# Shaping a nanobody against PduA

Our target was the propanediol utilization polyhedral body protein PduA, from the Klebsiella/Raoultella group.

Target sequence: MKSLGVIETRGLVAAVQAVDAACKSAGVSCIGYRKVGSGLVSVCFEGEISAIHTAIERGVAVAALIDPQVKSLTIARPERSVVDALSTLKGRPPRAERCRAA

Starting nanobody, numbered sequentially along the chain: QVQLQESGGGLVQAGGSLKLSCTASGLTSSINGMGWFRQIARKKREFVASIYSVLGLKNYLDSVKGRFIISRDDAKNTLYLQMNSLKPEDTAVYYCAALLSTTYSTDPGSYDYWGQGTQVTVSS

In silico complex, binder last:
Amino acid sequence: MKSLGVIETRGLVAAVQAVDAACKSAGVSCIGYRKVGSGLVSVCFEGEISAIHTAIERGVAVAALIDPQVKSLTIARPERSVVDALSTLKGRPPRAERCRAA
Amino acid sequence: QVQLQESGGGLVQAGGSLKLSCTASGLTSSINGMGWFRQIARKKREFVASIYSVLGLKNYLDSVKGRFIISRDDAKNTLYLQMNSLKPEDTAVYYCAALLSTTYSTDPGSYDYWGQGTQVTVSS
Repeated sequence: MKSLGVIETRGLVAAVQAVDAACKSAGVSCIGYRKVGSGLVSVCFEGEISAIHTAIERGVAVAALIDPQVKSLTIARPERSVVDALSTLKGRPPRAERCRAA
Repeated sequence: QVQLQESGGGLVQAGGSLKLSCTASGLTSSINGMGWFRQIARKKREFVASIYSVLGLKNYLDSVKGRFIISRDDAKNTLYLQMNSLKPEDTAVYYCAALLSTTYSTDPGSYDYWGQGTQVTVSS
């Protein structure tokens, strides 16, 4: 069972920077993003728990330079219902750069 | 610090409904998630439902899915639990709890702040 990580930023620019930093720092896949209203953007990652922790730490650190109120959530052992809920609520990921293992 | 206060409990017949409220005060901007737990007598506290600020992600105990609805009004710093189709086995003290950690959890030991609890009694 893969772990999930979510980073939520105000604005797309911070979200893009978070994705770039997260994917360069650890072996995670960006499985989607979603505009959640009021200018908020959430990006979701999938990977092993240690990779998720590293990716979230780096992504949040970079995003915070743009959006000091950046938030995150780590789900170490997601229940099927949580995975399904995230999958059905996510938009298509941007094609510019899928998360590349560092 | 965060203070939580529940209200809305009471006695209701099976099949009835109740809506619980939990008002948060203090340093509420540090809260990443909130949840409802319930405790029967002196047994372990049981996870009921949670809602997280990220994505508004919600999760429910399997036995209450479709009957209970968790929601949050950020302007009022108030967490709600709409309980429908109540059954006698839902009788418990219901606690509101707040989570500061950025790690998802249904474990009561992971929650940092707790309300005093409100009694819900469902008669047959």

Every structure and binding effect here was predicted by computation, and none was measured.

## 1. Y52->V, T102->Y, Y104->V

With the binder swaps Y52->V, T102->Y and Y104->V in place, predicted binding was far weaker than for the starting design, which remained our parent, the best design so far. In that parent, Y52 of CDR2 rested against target L73. In CDR3, T102 and Y104 made backbone hydrogen bonds to the backbone of target T74, while touching its strand neighbors S72 and I75, respectively. The candidate had no reliable placement, so we could not single out a swap.

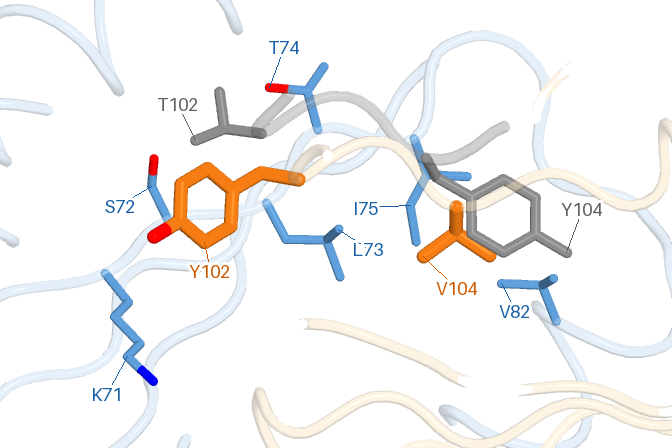
T102->Y and Y104->V beside target S72, L73, T74 and I75, with old side chains gray, new ones orange and target residues blue. The close-ups each come from a single predicted structure, whose polar contacts are dashed; some don't hold up in repeat predictions, and the text doesn't count them.

## 2. T103->R

Judged against the parent, the T103->R candidate's modelled hold was neither firmer nor looser. In CDR3, T103 had only grazed target L73 and T74. The longer arginine reached H53 on a target helix, and binder L55 picked up target L89. Notice that new contacts brought no evident benefit. The parent stayed.

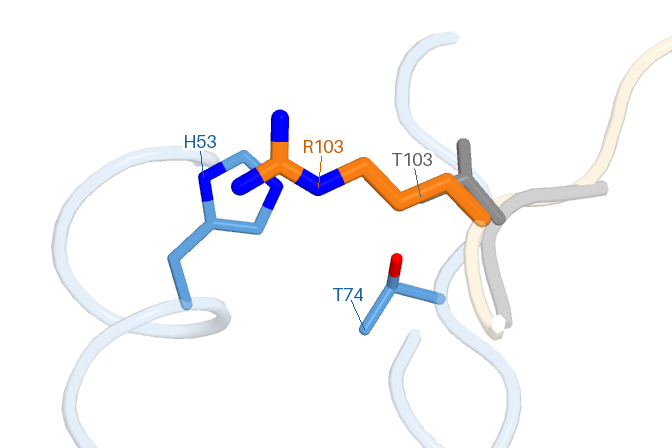
T103->R with target H53 and T74.

## 3. V54->I, L100->T, G109->S

For V54->I, L100->T and G109->S together, computed affinity seemed the same as the parent's. In CDR2, isoleucine covered the same target strand residues as valine: V6, E8, K71, S72 and L73. The CDR3 positions 100 and 109 made no lasting contact before or after, and binder L55 lost its backbone hydrogen bond to target E8. The candidate was set aside.

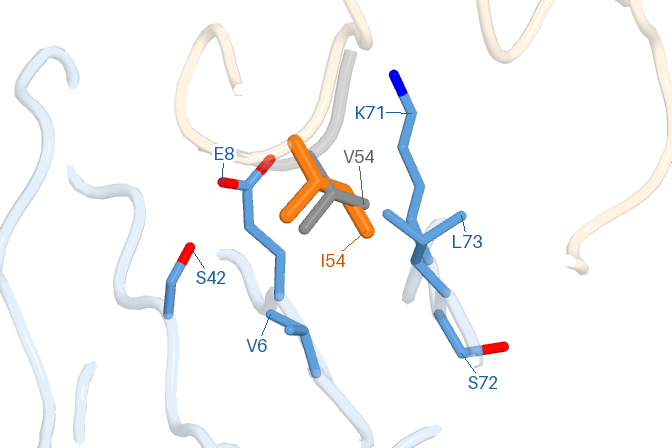
V54->I among target V6, E8, K71, S72 and L73.

## 4. Y52->V, S53->E, T102->F

With Y52->V, S53->E and T102->F, the predicted hold loosened sharply, and the parent stayed. Binder S53 had brushed target E8 and K71, so glutamate may have brought a negative charge too near E8. But the candidate also removed the ring against target L73 and added bulk beside target S72. Without a trustworthy bound structure, these remained guesses.

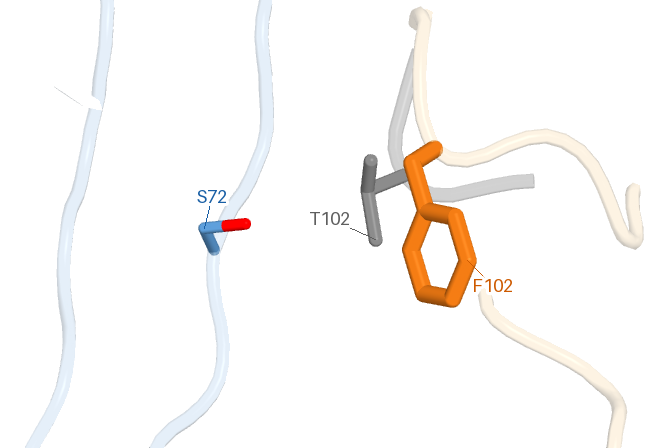
T102->F beside target S72.

## 5. V54->A

With V54->A alone in place, modelled binding was far weaker than for the parent, and the swap was dropped. Valine had nestled among target V6, E8, K71, S72 and L73, whereas the alanine candidate found no convincing seat. Here we had a clean comparison, and it suggested that a lone methyl group was too small to cover this partly hydrophobic patch.

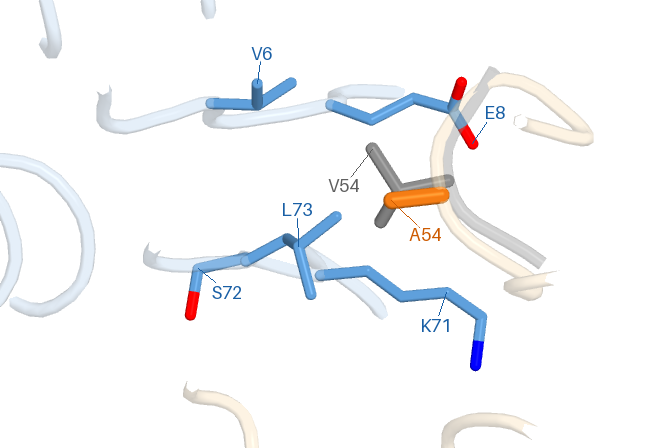
V54->A with target V6, E8, K71, S72 and L73.

## 6. Y52->F, L55->Q, Y104->L

Judged against the parent, the candidate with Y52->F, L55->Q and Y104->L had a far looser predicted hold and was discarded. In CDR2, L55 had lain against target V6 and S42, where a polar amide may have been costly to bury. The binder also lost a hydroxyl at 52 and the ring touching target I75. Its placement was uncertain, and so was the cause.

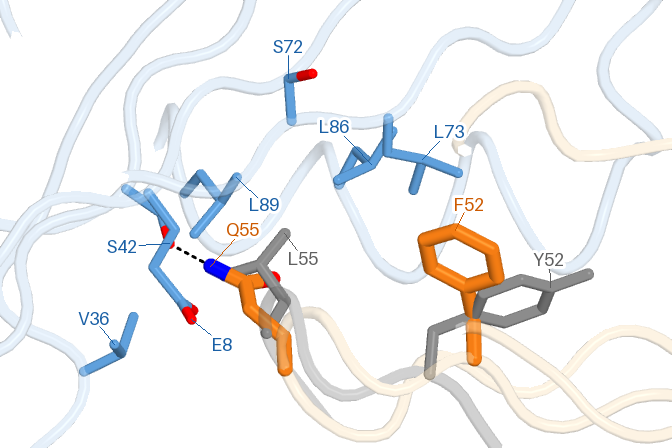
L55->Q and Y52->F with target E8, V36, S42 and L73.

## 7. Y104->M

The Y104->M candidate's computed affinity appeared higher than the parent's, and it became the new parent. Methionine kept the backbone hydrogen bond with target T74 and the contact with I75, and also reached target L73 and the helix residue V82. A flexible, nonpolar chain probably fitted between strand and helix better than a rigid ring.

Elsewhere, binder L55 gained target V36, binder L57 gained target L86, and binder T103 settled against target T74, while binder V54 lost touch with target E8.

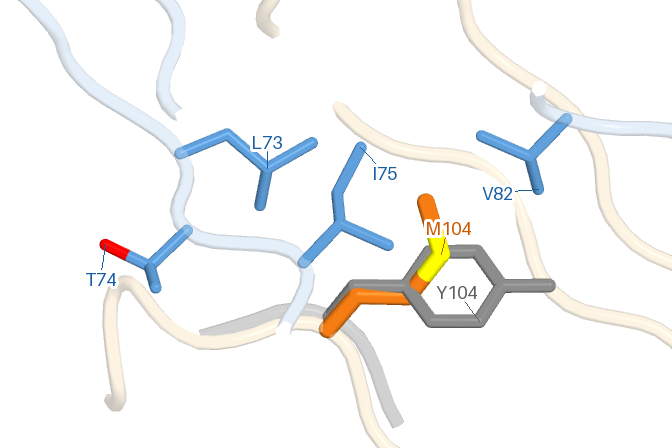
Y104->M among target L73, T74, I75 and V82.

## 8. Y52->F, V54->E, T102->N

With Y52->F, V54->E and T102->N, the modelled hold loosened greatly, so nothing carried forward. No dependable binding arrangement emerged. Glutamate at 54 would have placed a charge against the target's nonpolar V6 and L73, close to acidic E8. That was a plausible cost, though we could not separate it from the swaps facing target L73 and T74.

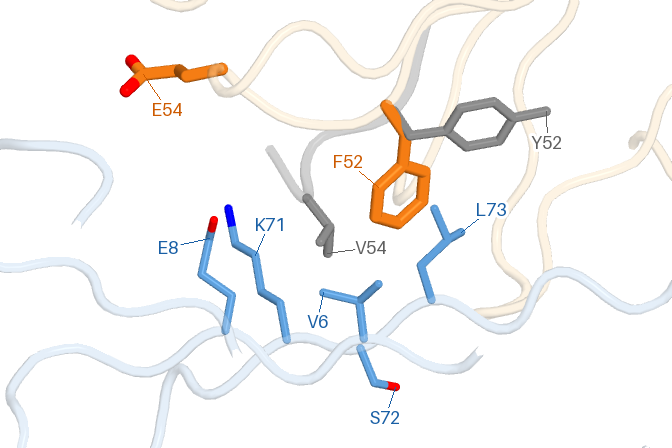
V54->E and Y52->F, laid onto the parent's pose, with target V6, E8, K71 and L73.

## 9. S29->N, V54->I, N59->T

With S29->N, V54->I and N59->T in place, predicted binding was stronger than for the parent, and all three carried forward. Isoleucine at 54 restored contact with target E8. In CDR2, N59 had only skimmed target E79, S81 and V82, whereas threonine sat against the loop residue E79. Position 29, in CDR1, made no persistent contact either way. Either new contact may have helped, but recall that V54->I had brought no gain in different company in candidate 3.

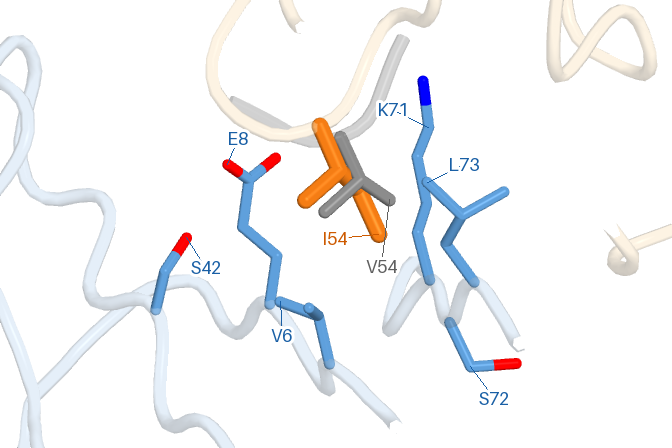
V54->I with target V6, E8, S42, K71, S72 and L73.

## 10. T102->I

Judged against this new parent, the T102->I candidate's computed hold was far looser, and it was dropped. Threonine's hydrogen bond to target T74 ran through the backbone, so you might have thought its side chain free to vary. Yet the isoleucine candidate could not be placed reliably. Perhaps the extra bulk or the missing hydroxyl disturbed the loop shape needed for that pairing.

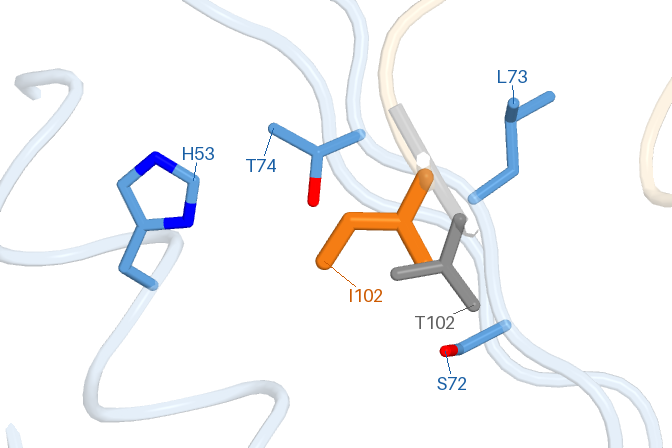
T102->I with target H53, S72, L73 and T74.

## 11. N32->L, T59->S, T102->R

For N32->L, T59->S and T102->R, predicted affinity looked far lower than that of the parent, which stayed. N32, in CDR1, had no stable target contact, and serine trimmed the side chain touching target E79. Arginine at 102, opposite target T74, was a natural suspect after candidate 10, but we had no credible bound structure to check.

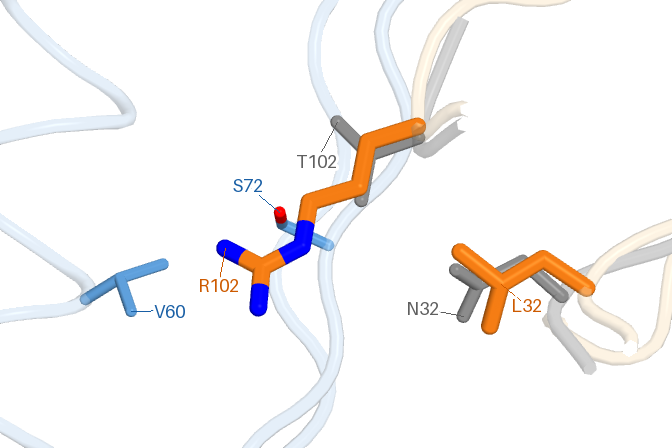
T102->R and N32->L with target V60 and S72.

## 12. Y52->S, I54->S, L57->P

With Y52->S, I54->S and L57->P, the expected hold loosened drastically, and the candidate was discarded. Binder Y52 and I54 had both met target L73, and L57 had leaned on L86 in a target helix. Small polar serines probably stripped away hydrophobic cover, while proline may have bent CDR2. Where the candidate sat was unresolved.

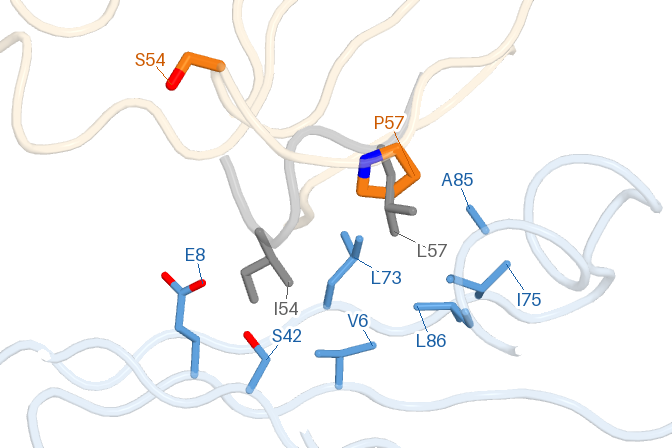
I54->S and L57->P, laid onto the parent's pose, with target V6, E8, L73 and L86.

## 13. T59->H

With T59->H in place, modelled binding was weaker than for the parent, so threonine stayed. Histidine kept the contact with target E79 and added target V82, so the contacts alone did not explain the loss. Possibly the ring fitted this junction of loop and helix less comfortably than compact threonine.

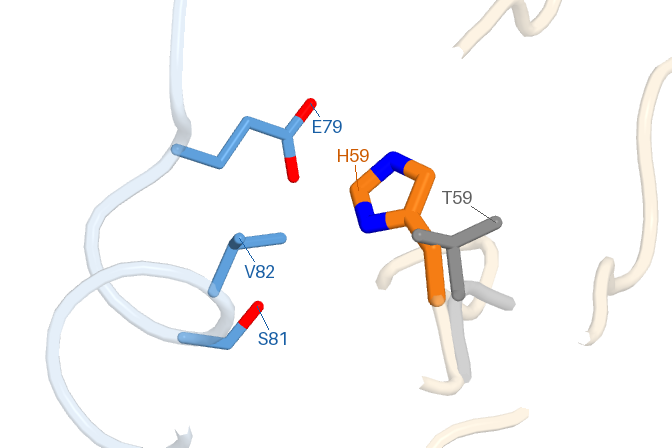
T59->H beside target E79, S81 and V82.

## 14. T102->V

Judged against the parent, the T102->V candidate's predicted hold was looser, and it was not kept. The backbone hydrogen bond with target T74 survived, and binder L55 even gained target L89. Valine has nearly threonine's shape, with a methyl replacing the hydroxyl. We could therefore infer that the hydroxyl mattered, and that isoleucine's larger loss reflected added bulk.

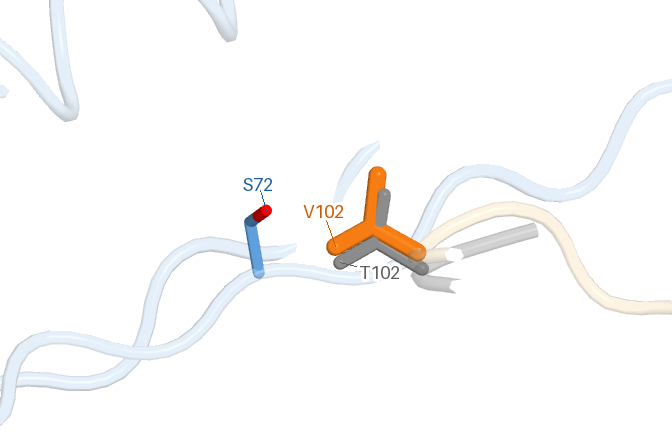
T102->V beside target S72.

## 15. Y52->I, I54->R, T59->K

With Y52->I, I54->R and T59->K, computed affinity appeared far lower, and the parent stood. Positive charges near target E8 and E79 might have looked attractive, but no clear binding mode emerged. Arginine at 54 would also have faced the target's hydrophobic V6 and L73, just as position 52 lost its ring. Those costs may have outweighed any charge pairing.

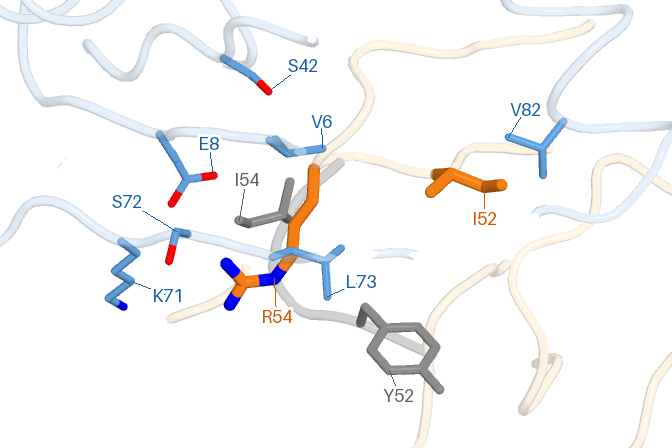
I54->R and Y52->I with target V6, E8, K71, L73 and V82.

## 16. L55->F, T102->I, T103->D

With L55->F, T102->I and T103->D, the modelled hold loosened severely, and none was kept. In the parent, L55 touched target S42 and T103 touched target T74; the candidate's own contacts were too uncertain to read. Since T102->I had caused a large loss alone, we learned little about its companions.

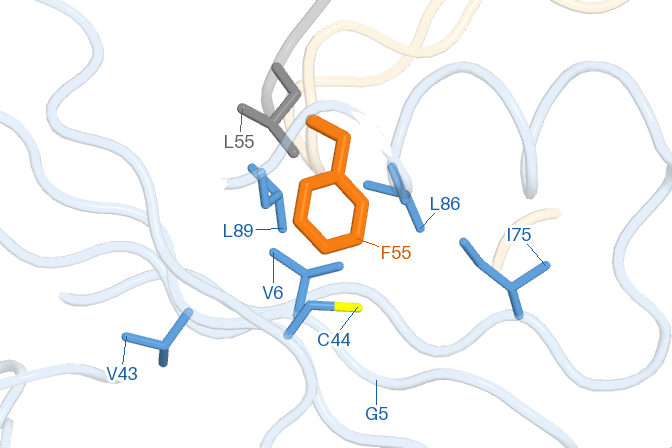
L55->F, laid onto the parent's pose, with target V6, C44, I75, L86 and L89.

## 17. L55->A, T103->E, S110->D

With L55->A, T103->E and S110->D in place, predicted binding was weaker than for the parent, which stayed. Alanine at 55 only grazed target S42 and its surroundings, and glutamate at 103 made just glancing contact around target H53 and T74. Binder position 110 still had no lasting contact, while I54 gained target I7. Losing leucine's packing was a plausible cause, though not an isolated one.

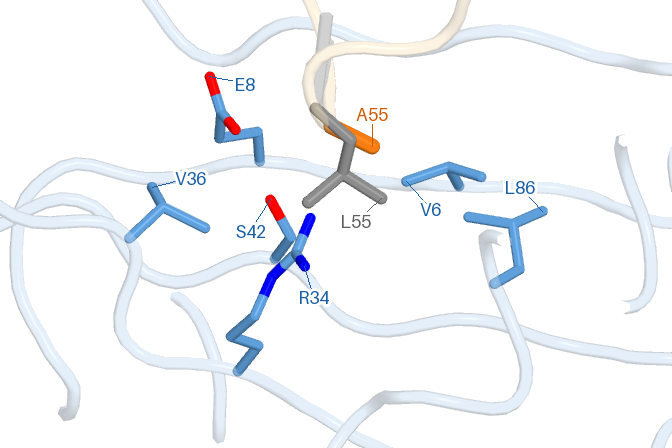
L55->A with target V6, E8, R34, S42 and L86.

## 18. G33->A, L100->R, T103->E

Judged against the parent, the candidate with G33->A, L100->R and T103->E had a firmer computed hold, and it became the parent. This time glutamate stayed against target T74 and hydrogen-bonded to target H53, although binder I54 lost target L73. A carboxylate reaching a histidine offered the most visible explanation. Positions 33 in CDR1 and 100 in CDR3 had no sustained target contact before or after, but may have helped shape the loops, so the credit belonged to the set.

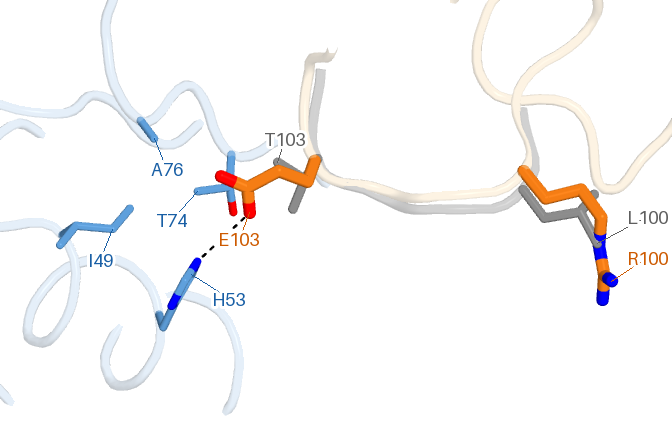
T103->E and L100->R with target I49, H53, T74 and A76.

## 19. I54->Y, T102->S, E103->D

For I54->Y, T102->S and E103->D, predicted affinity seemed far lower than the parent's, and the candidate was dropped. Tyrosine may have overfilled the site by target V6 and E8, serine removed a methyl near target S72, and aspartate may have fallen short of target H53. Lacking a reliable complex, we could not choose among these.

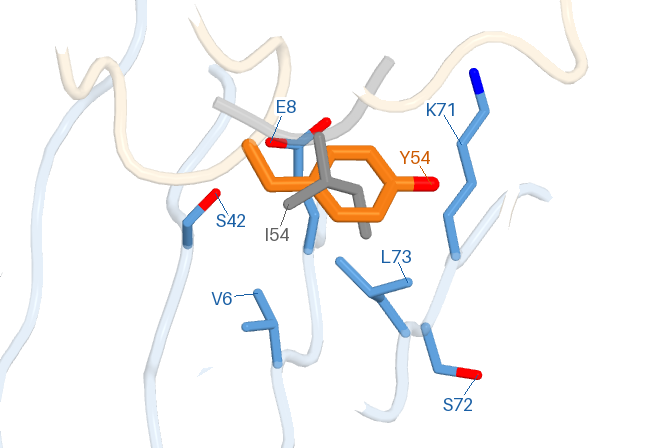
I54->Y among target V6, E8, K71, S72 and L73.

## What this target wanted

The best design overall was candidate 18, predicted to bind far more strongly than the start, with a confidently modelled interface. It carried S29->N, G33->A, V54->I, N59->T, L100->R, T103->E and Y104->M.

Final sequence: QVQLQESGGGLVQAGGSLKLSCTASGLTNSINAMGWFRQIARKKREFVASIYSILGLKTYLDSVKGRFIISRDDAKNTLYLQMNSLKPEDTAVYYCAALRSTEMSTDPGSYDYWGQGTQVTVSS

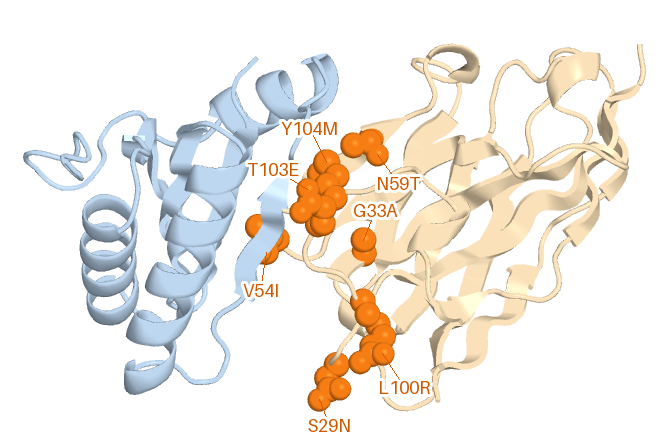
The final complex, with the target pale blue, the binder pale orange and side chains that differ from the start as orange spheres.

So what did the predictions favor? In CDR3, they favored backbone pairing of positions 102 and 104 with target T74. Threonine suited 102 better than valine or isoleucine, and flexible, nonpolar methionine suited 104, reaching target L73, I75 and V82. Glutamate at 103 could bond to target H53, though its benefit was never isolated.

In CDR2, they favored a medium, branched hydrophobic residue at 54, valine or isoleucine, over the target strands around V6 and K71. Threonine at 59 did better than histidine beside target E79. The best design also retained Y52 against target L73, L55 against target S42 and L57 against target L86, although these were only ever changed in combination.

The predictions argued against shrinking 54 to alanine or putting a purely nonpolar side chain at 102. With less certainty about the individual causes, they also disfavored combinations that put charge or a large ring at either position, or stripped the hydrophobic side chains from CDR2.